Binding an AraC family protein from Savagea

The binder covers a patch of beta strands and neighbouring loops on its target, an AraC family ligand binding domain-containing protein from Savagea. It is a 94-residue minibinder that meets this surface through its second helix, the following loop and part of its fourth helix.

Target sequence: MQKYHIPKQSKKVQAIIQSPPLHVMTVQLKEGEQLAKHQVGRHVLIIVREGRVIFEGESGTFPLTQDDVFHMHPDTPHSVTAVEDTQFFLIQYDE

Starting binder: MTDEEYDRELRRSPDYLDAMFETEALFIFLESGGEDNPELFDISEEELIRWLRRFRRIYRRARNFRGRYARRVRRRYREFRRLLRRFRRILRRQ

In silico complex, binder last:
């Protein structure tokens, strides 16, 4: 068992767990920052720690807050926009 | 070895899974404006070279196959190389 403490002023991207087949990072985006459209060949879960972020894909637009868990299947094209200062966990895992 | 046999082996490979994760971390850092603050991504050039060597080994084998996972490796490796070149230019300017 292991606990990870992640302060609010953490790195923009920080690898937290690198134990295949499970990977976890934190992502910190300032208000207005964006990630260009791309896709990942793994399952991805997004869990917002604080803030508000919008994920956009072919199937729609998904505003996310602390109340939300967001899942993407492998090879789902998406882009991301932080509408306020946001930190979220990004979890990659396999089928 | 068939394309399907290779894909079954590859999709569970720690090296493949690490490469997918590492490429995404580098992508997010660079695409979210990390260039202005490279200290916000705590990785050494030595670690980046280890990432490259591992991913290159996977790529060299994958290019002999046509399955879905082999194609993902080829696509992601090209992306990784592009991101790595961009990041190394940033480090040299700092």
């Amino acid at each position: 068992m292991q606990k990870y403490h992640i302060p609010k002023q953490s790195k923009k991207v920080q690898a937290i767990i690198q134990s295949p087949p499970l990977h976890v990072m934190t992502v910190q985006l300032k208000e207005g920052e964006q990630l260009a459209k791309h896709q990942v060949g793994r399952h991805v879960l997004i869990i917002v720690r604080e803030g508000r972020v919008i994920f956009e894909g072919e199937s729609g637009t998904f505003p996310l807050t602390q109340d939300d868990v967001f899942h993407m299947h492998p090879d789902t094209p998406h882009s991301v926009t932080a509408v306020e200062d946001t930190q979220f966990f990004l979890i990659q895992y396999d089928e | 070895m068939t394309d399907e046999e290779y894909d079954r082996e590859l999709r569970r490979s720690p090296d493949y899974l690490d490469a997918m994760f590492e490429t995404e971390a580098l992508f997010i850092f660079l695409e979210s404006g990390g260039e202005d603050n490279p200290e916000l991504f705590d990785i050494s050039e030595e670690e980046l070279i280890r990432w490259l060597r591992r991913f290159r080994r996977i790529y060299r084998r994958a290019r002999n196959f046509r399955g879905r996972y082999a194609r993902r490796v080829r696509r992601r490796y090209r992306e990784f190389r592009r991101l790595l070149r961009r990041f190394r230019r940033i480090l040299r300017r700092q």

All structures and effects described here are computed predictions, plausible but unconfirmed by measurement. Each candidate is made from and compared with the baseline, the best design so far.

1. How does R75K change binding? Prediction: It leaves binding about as is. Arginine in the binder's fourth helix only grazes target Q39 and D75, and lysine grazes just Q39. Binder R68 gains a salt bridge to target D75, without evident benefit. The baseline stays.

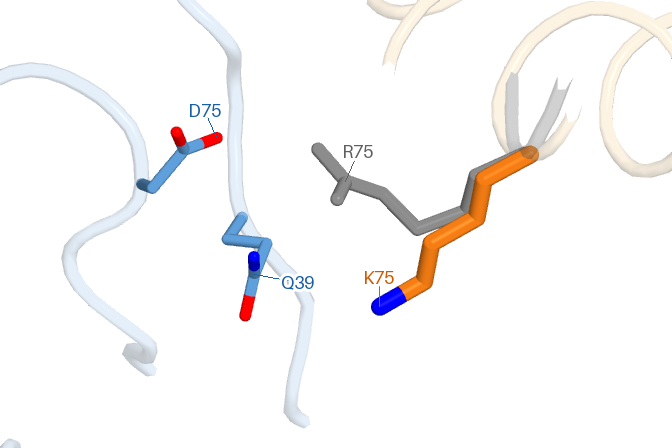
R75K, with the old side chain in gray, the new one in orange, and target Q39 and D75 in blue. Only one of the repeated predictions is pictured each time, with dashes for its possible hydrogen bonds; the text follows the consensus of the predictions, so the two can differ.

2. What is the effect of E22V? Prediction: Positive. Glutamate and valine alike only brush target Q18 from the second helix, so direct contacts do not explain the gain. Elsewhere, binder F29 gains packing against target V13, and binder L40 pairs its backbone with that residue. This candidate becomes the baseline.

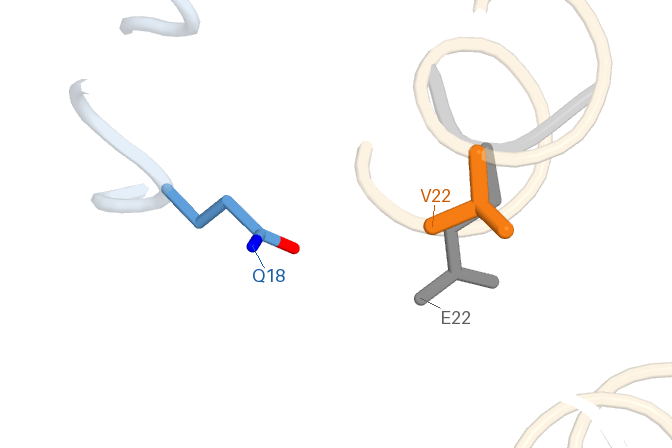
E22V beside target Q18.

3. Does S32N do anything to binding? Prediction: Yes, it weakens it greatly. Serine in the second helix makes a backbone hydrogen bond to target K12 and rests against L35. Asparagine keeps both and adds contacts with target K12 and L29. The larger side chain may crowd this spot, and serine stays.

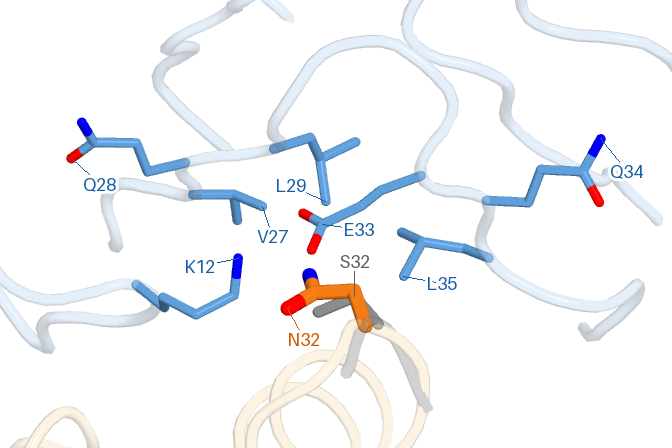
S32N among target residues including K12, L29 and L35.

4. What would you expect from F21H? Prediction: Weaker binding, likely. From the second helix, phenylalanine lies against target A15, Q18, H23, V24 and M25. Histidine gains a hydrogen bond to target Q92 but loses A15 and V24. A smaller, more polar ring probably covers these nonpolar residues less well, and the mutation is dropped.

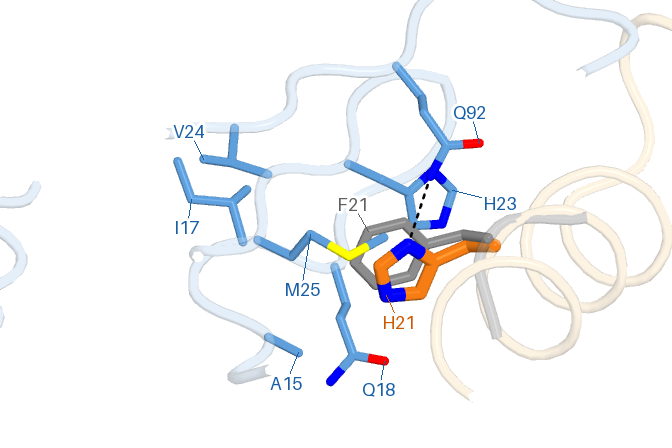
F21H with target A15, Q18, H23, V24, M25 and Q92.

5. Gain, loss or no change from E39R? Prediction: Essentially no change. In this comparison, either residue in the binder loop only skims target K11, which may be why reversing the charge matters so little. The baseline keeps glutamate.

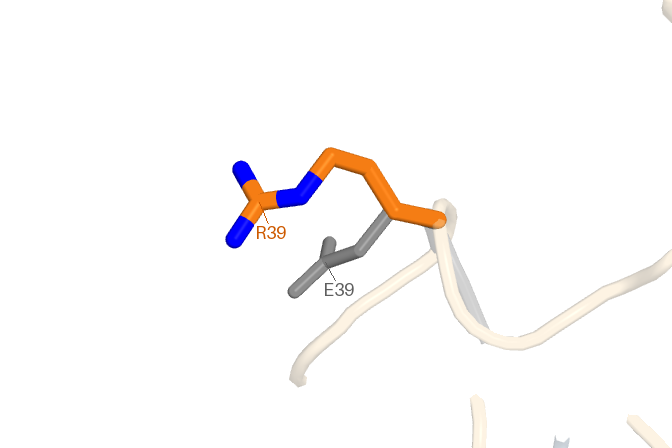
E39R, with no target residue near enough to draw.

6. How does D42Q change binding? Prediction: It erodes binding. Aspartate in the binder loop touches target K11 and Q14, pairs backbones with V13 and hydrogen-bonds to the backbone of A15. Glutamine holds on to target Q14 and A15 but loses K11 and V13, suggesting that its extra length disturbs the loop's fit along the strand. Aspartate stays.

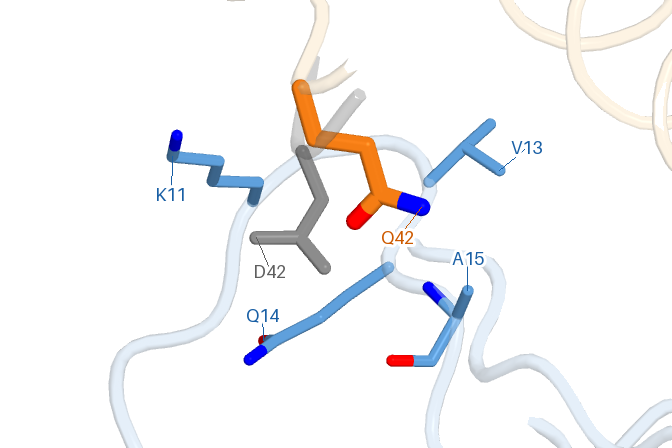
D42Q beside target K11, V13, Q14 and A15.

7. What is the effect of R76L? Prediction: Positive. Arginine in the fourth helix scarcely reaches target Q39, and leucine makes no lasting target contact. Binder M20 gains packing against target G41 and R42, while some other contacts lapse. The benefit may be indirect, perhaps through how the helices settle. R76L joins E22V in the baseline.

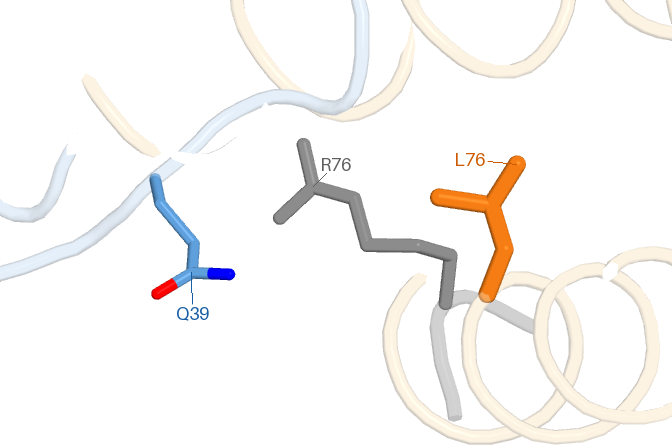
R76L near target Q39.

8. Does G34E do anything to binding at all? Prediction: Not really, it is neutral. Glycine in the binder loop grazes target K12, whereas glutamate forms salt bridges with target K12 and K30. It also approaches the negative target E33, and binder S32 loses its backbone hydrogen bond to target K12. These effects may cancel, and the baseline stands.

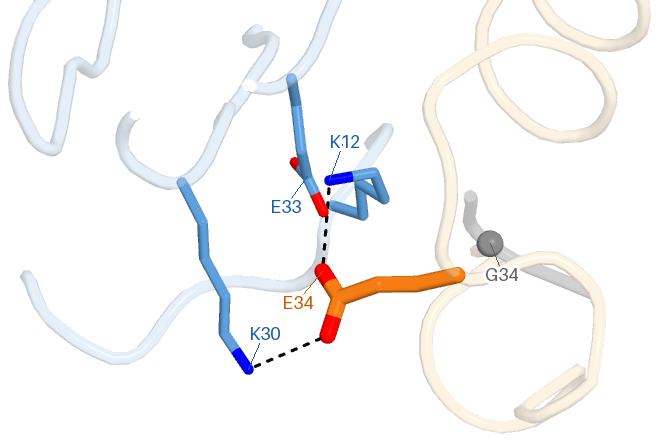
G34E with target K12, K30 and E33.

9. What would you expect from M20Q? Prediction: Roughly unchanged binding. Methionine in the second helix rests against target G41 and R42. Glutamine, similar in length, does the same and adds a hydrogen bond to the target G41 backbone, with no clear advantage. The baseline is unchanged.

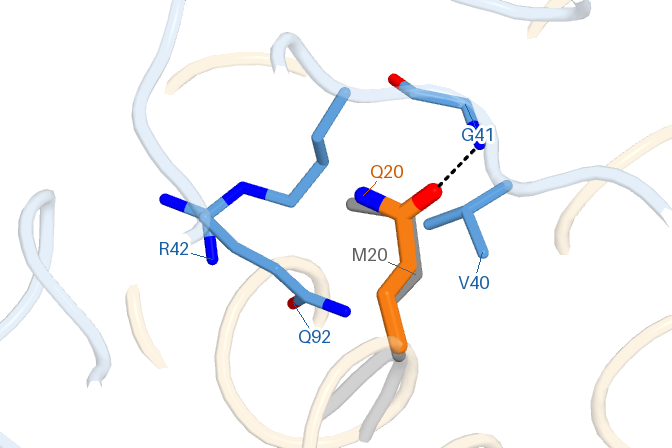
M20Q with target V40, G41, R42 and Q92.

10. Gain, loss or no change from E39D? Prediction: No real change. Both residues hydrogen-bond to target K11 through the binder loop's backbone, so side-chain length probably matters little. Glutamate stays.

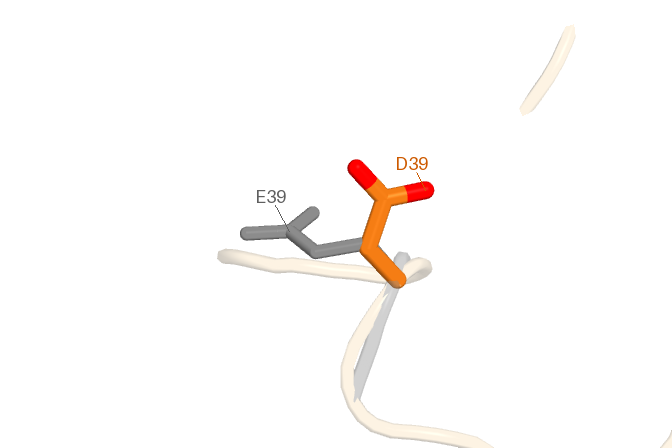
E39D, with no target residue within drawing range.

11. How do F21L, F41Y and D42N together change binding? Prediction: They erode it severely. In the second helix, leucine keeps target Q18, H23 and M25 but loses phenylalanine's reach to A15, V24 and Q92. In the binder loop, Y41 and N42 make no stable target contact, where their predecessors hold the target strand from V13 to A15. No single mutation can be blamed, and none is kept.

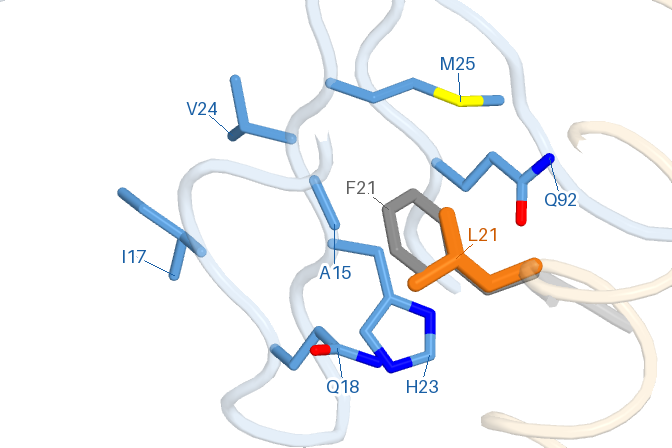
F21L with target A15, Q18, H23, V24, M25 and Q92.

12. What is the effect of I28F, briefly? Prediction: Strongly negative. Isoleucine in the second helix nestles against target V13, V27 and L35. Phenylalanine keeps target L35 but trades the others for M25, H38 and L90. The ring seems too bulky for the original hydrophobic site, and isoleucine stays.

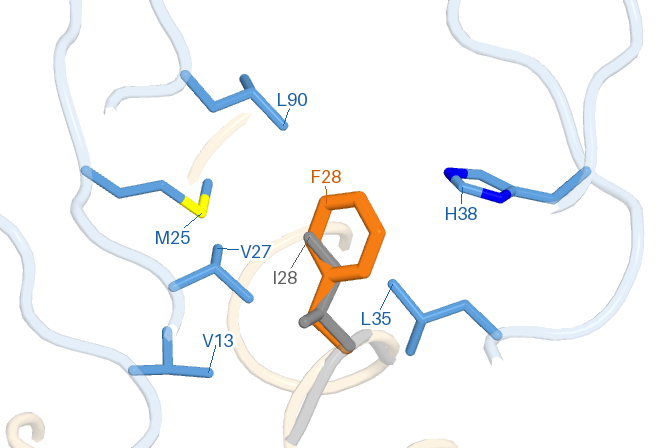
I28F among target V13, M25, V27, L35, H38 and L90.

13. Does L17F do anything to binding? Prediction: Yes, it weakens it greatly. Leucine in the second helix sits against target P20, P21 and R42. Phenylalanine also reaches target S19, L22 and H23, but binder P14, E24 and A25 lose packing with target P20, V40 and M25, respectively. The ring may push the helix out of place, and the mutation is dropped.

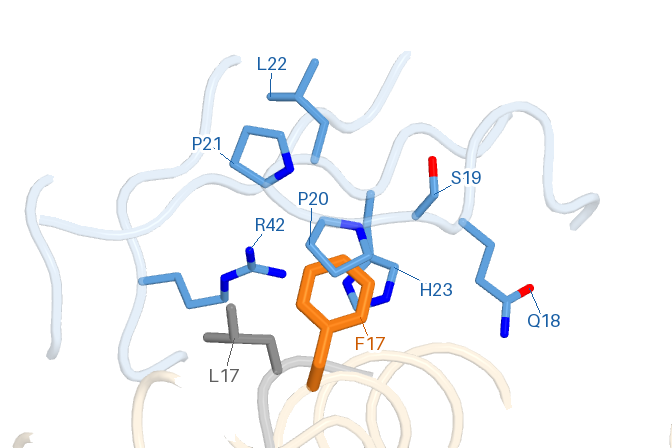
L17F beside target Q18 through H23 and R42.

14. What would you expect from L17Q? Prediction: Roughly unchanged binding. Glutamine keeps leucine's contacts with target P21 and R42, loses P20 and hydrogen-bonds to target D94. A flexible polar side chain apparently fits where the aromatic ring does not. The baseline keeps leucine.

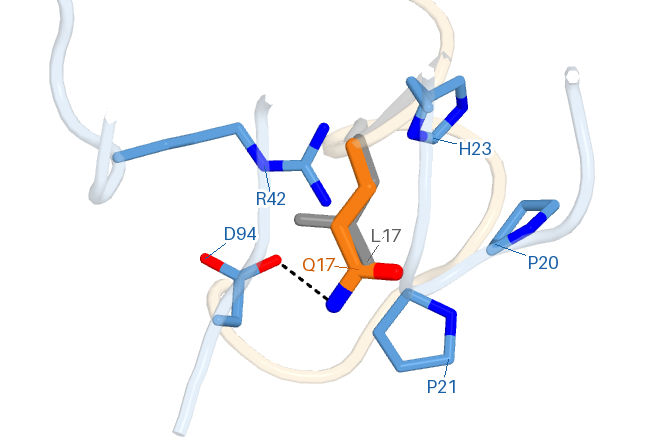
L17Q with target P20, P21, H23, R42 and D94.

15. Gain, loss or no change from D18N, M20Q and D42S together? Prediction: Gain. In the second helix, N18 keeps the hydrogen bond to target H23 and adds packing against target P20, while binder Q20 retains target R42 but loses G41. In the loop, S42 preserves aspartate's contacts and adds target K11. Nearby, binder L40 regains backbone pairing with target V13, and binder I43 meets target A15. M20Q alone is neutral, but the credit cannot be assigned to any one mutation. All three enter the baseline.

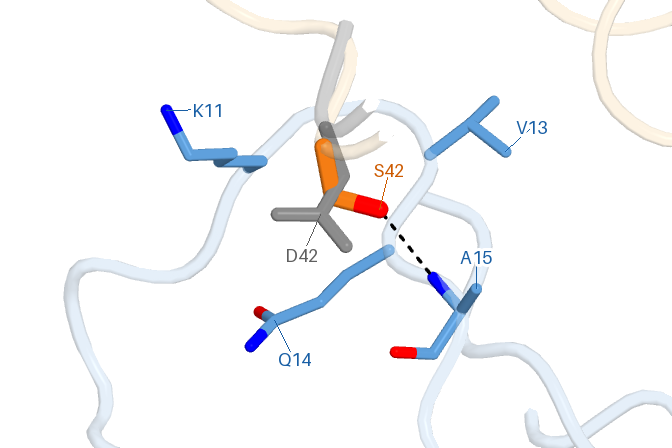
D42S beside target K11, V13, Q14 and A15.

16. How does S42Q change binding? Prediction: It erodes binding sharply. Glutamine keeps the hydrogen bond to target A15 but gives up serine's packing against target K11 and Q14 and its backbone pairing with V13. Binder F29 also loses target K12 and V13. As with D42Q, glutamine appears too long for this loop position, and serine stays.

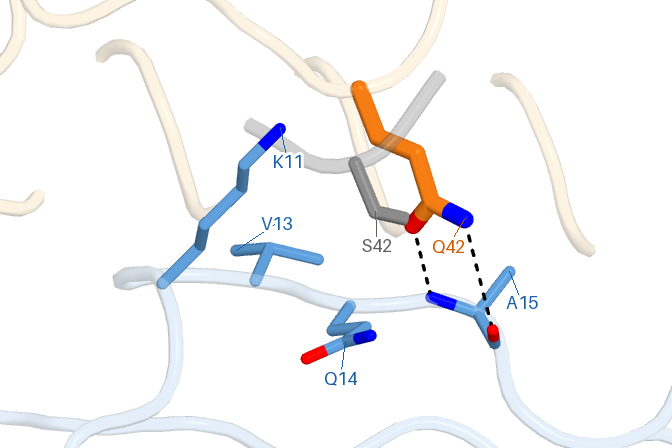
S42Q beside target K11, V13, Q14 and A15.

The best design overall is candidate 15, which carries D18N, M20Q, E22V, D42S and R76L. It is predicted to be far better than the starting binder, and its interface is modelled with confidence.

Final binder: MTDEEYDRELRRSPDYLNAQFVTEALFIFLESGGEDNPELFSISEEELIRWLRRFRRIYRRARNFRGRYARRVRRLYREFRRLLRRFRRILRRQ

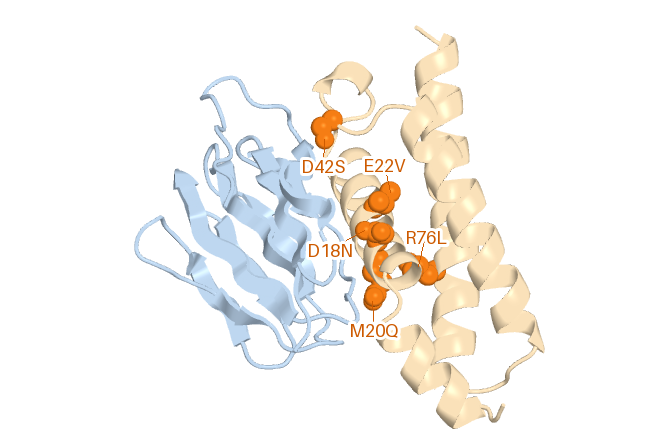
The final complex, with the target in pale blue, the binder in pale orange and the side chains that differ from the start as orange spheres.

The predictions favor a second helix whose hydrophobic side chains match the target in size. Binder position 21 suits phenylalanine, spread over target A15, V24 and M25, and position 28 suits isoleucine, set against target V13, V27 and L35. Binder position 17 accepts leucine or glutamine, and position 32 does better with the small serine than with asparagine. Binder N18 and E24 supply hydrogen bonds to target H23 and H38, respectively.

They also favor a binder loop that pairs its backbone with target K12 and V13, with serine or aspartate at binder position 42. Valine at binder position 22 and leucine at 76 help despite little or no direct contact. The modelled results argue against phenylalanine at binder positions 17 and 28, histidine at 21, asparagine at 32 and glutamine at 42. Added salt bridges or hydrogen bonds at the rim bring no clear predicted gain by themselves, so preserving the fit of the helix and loop comes first.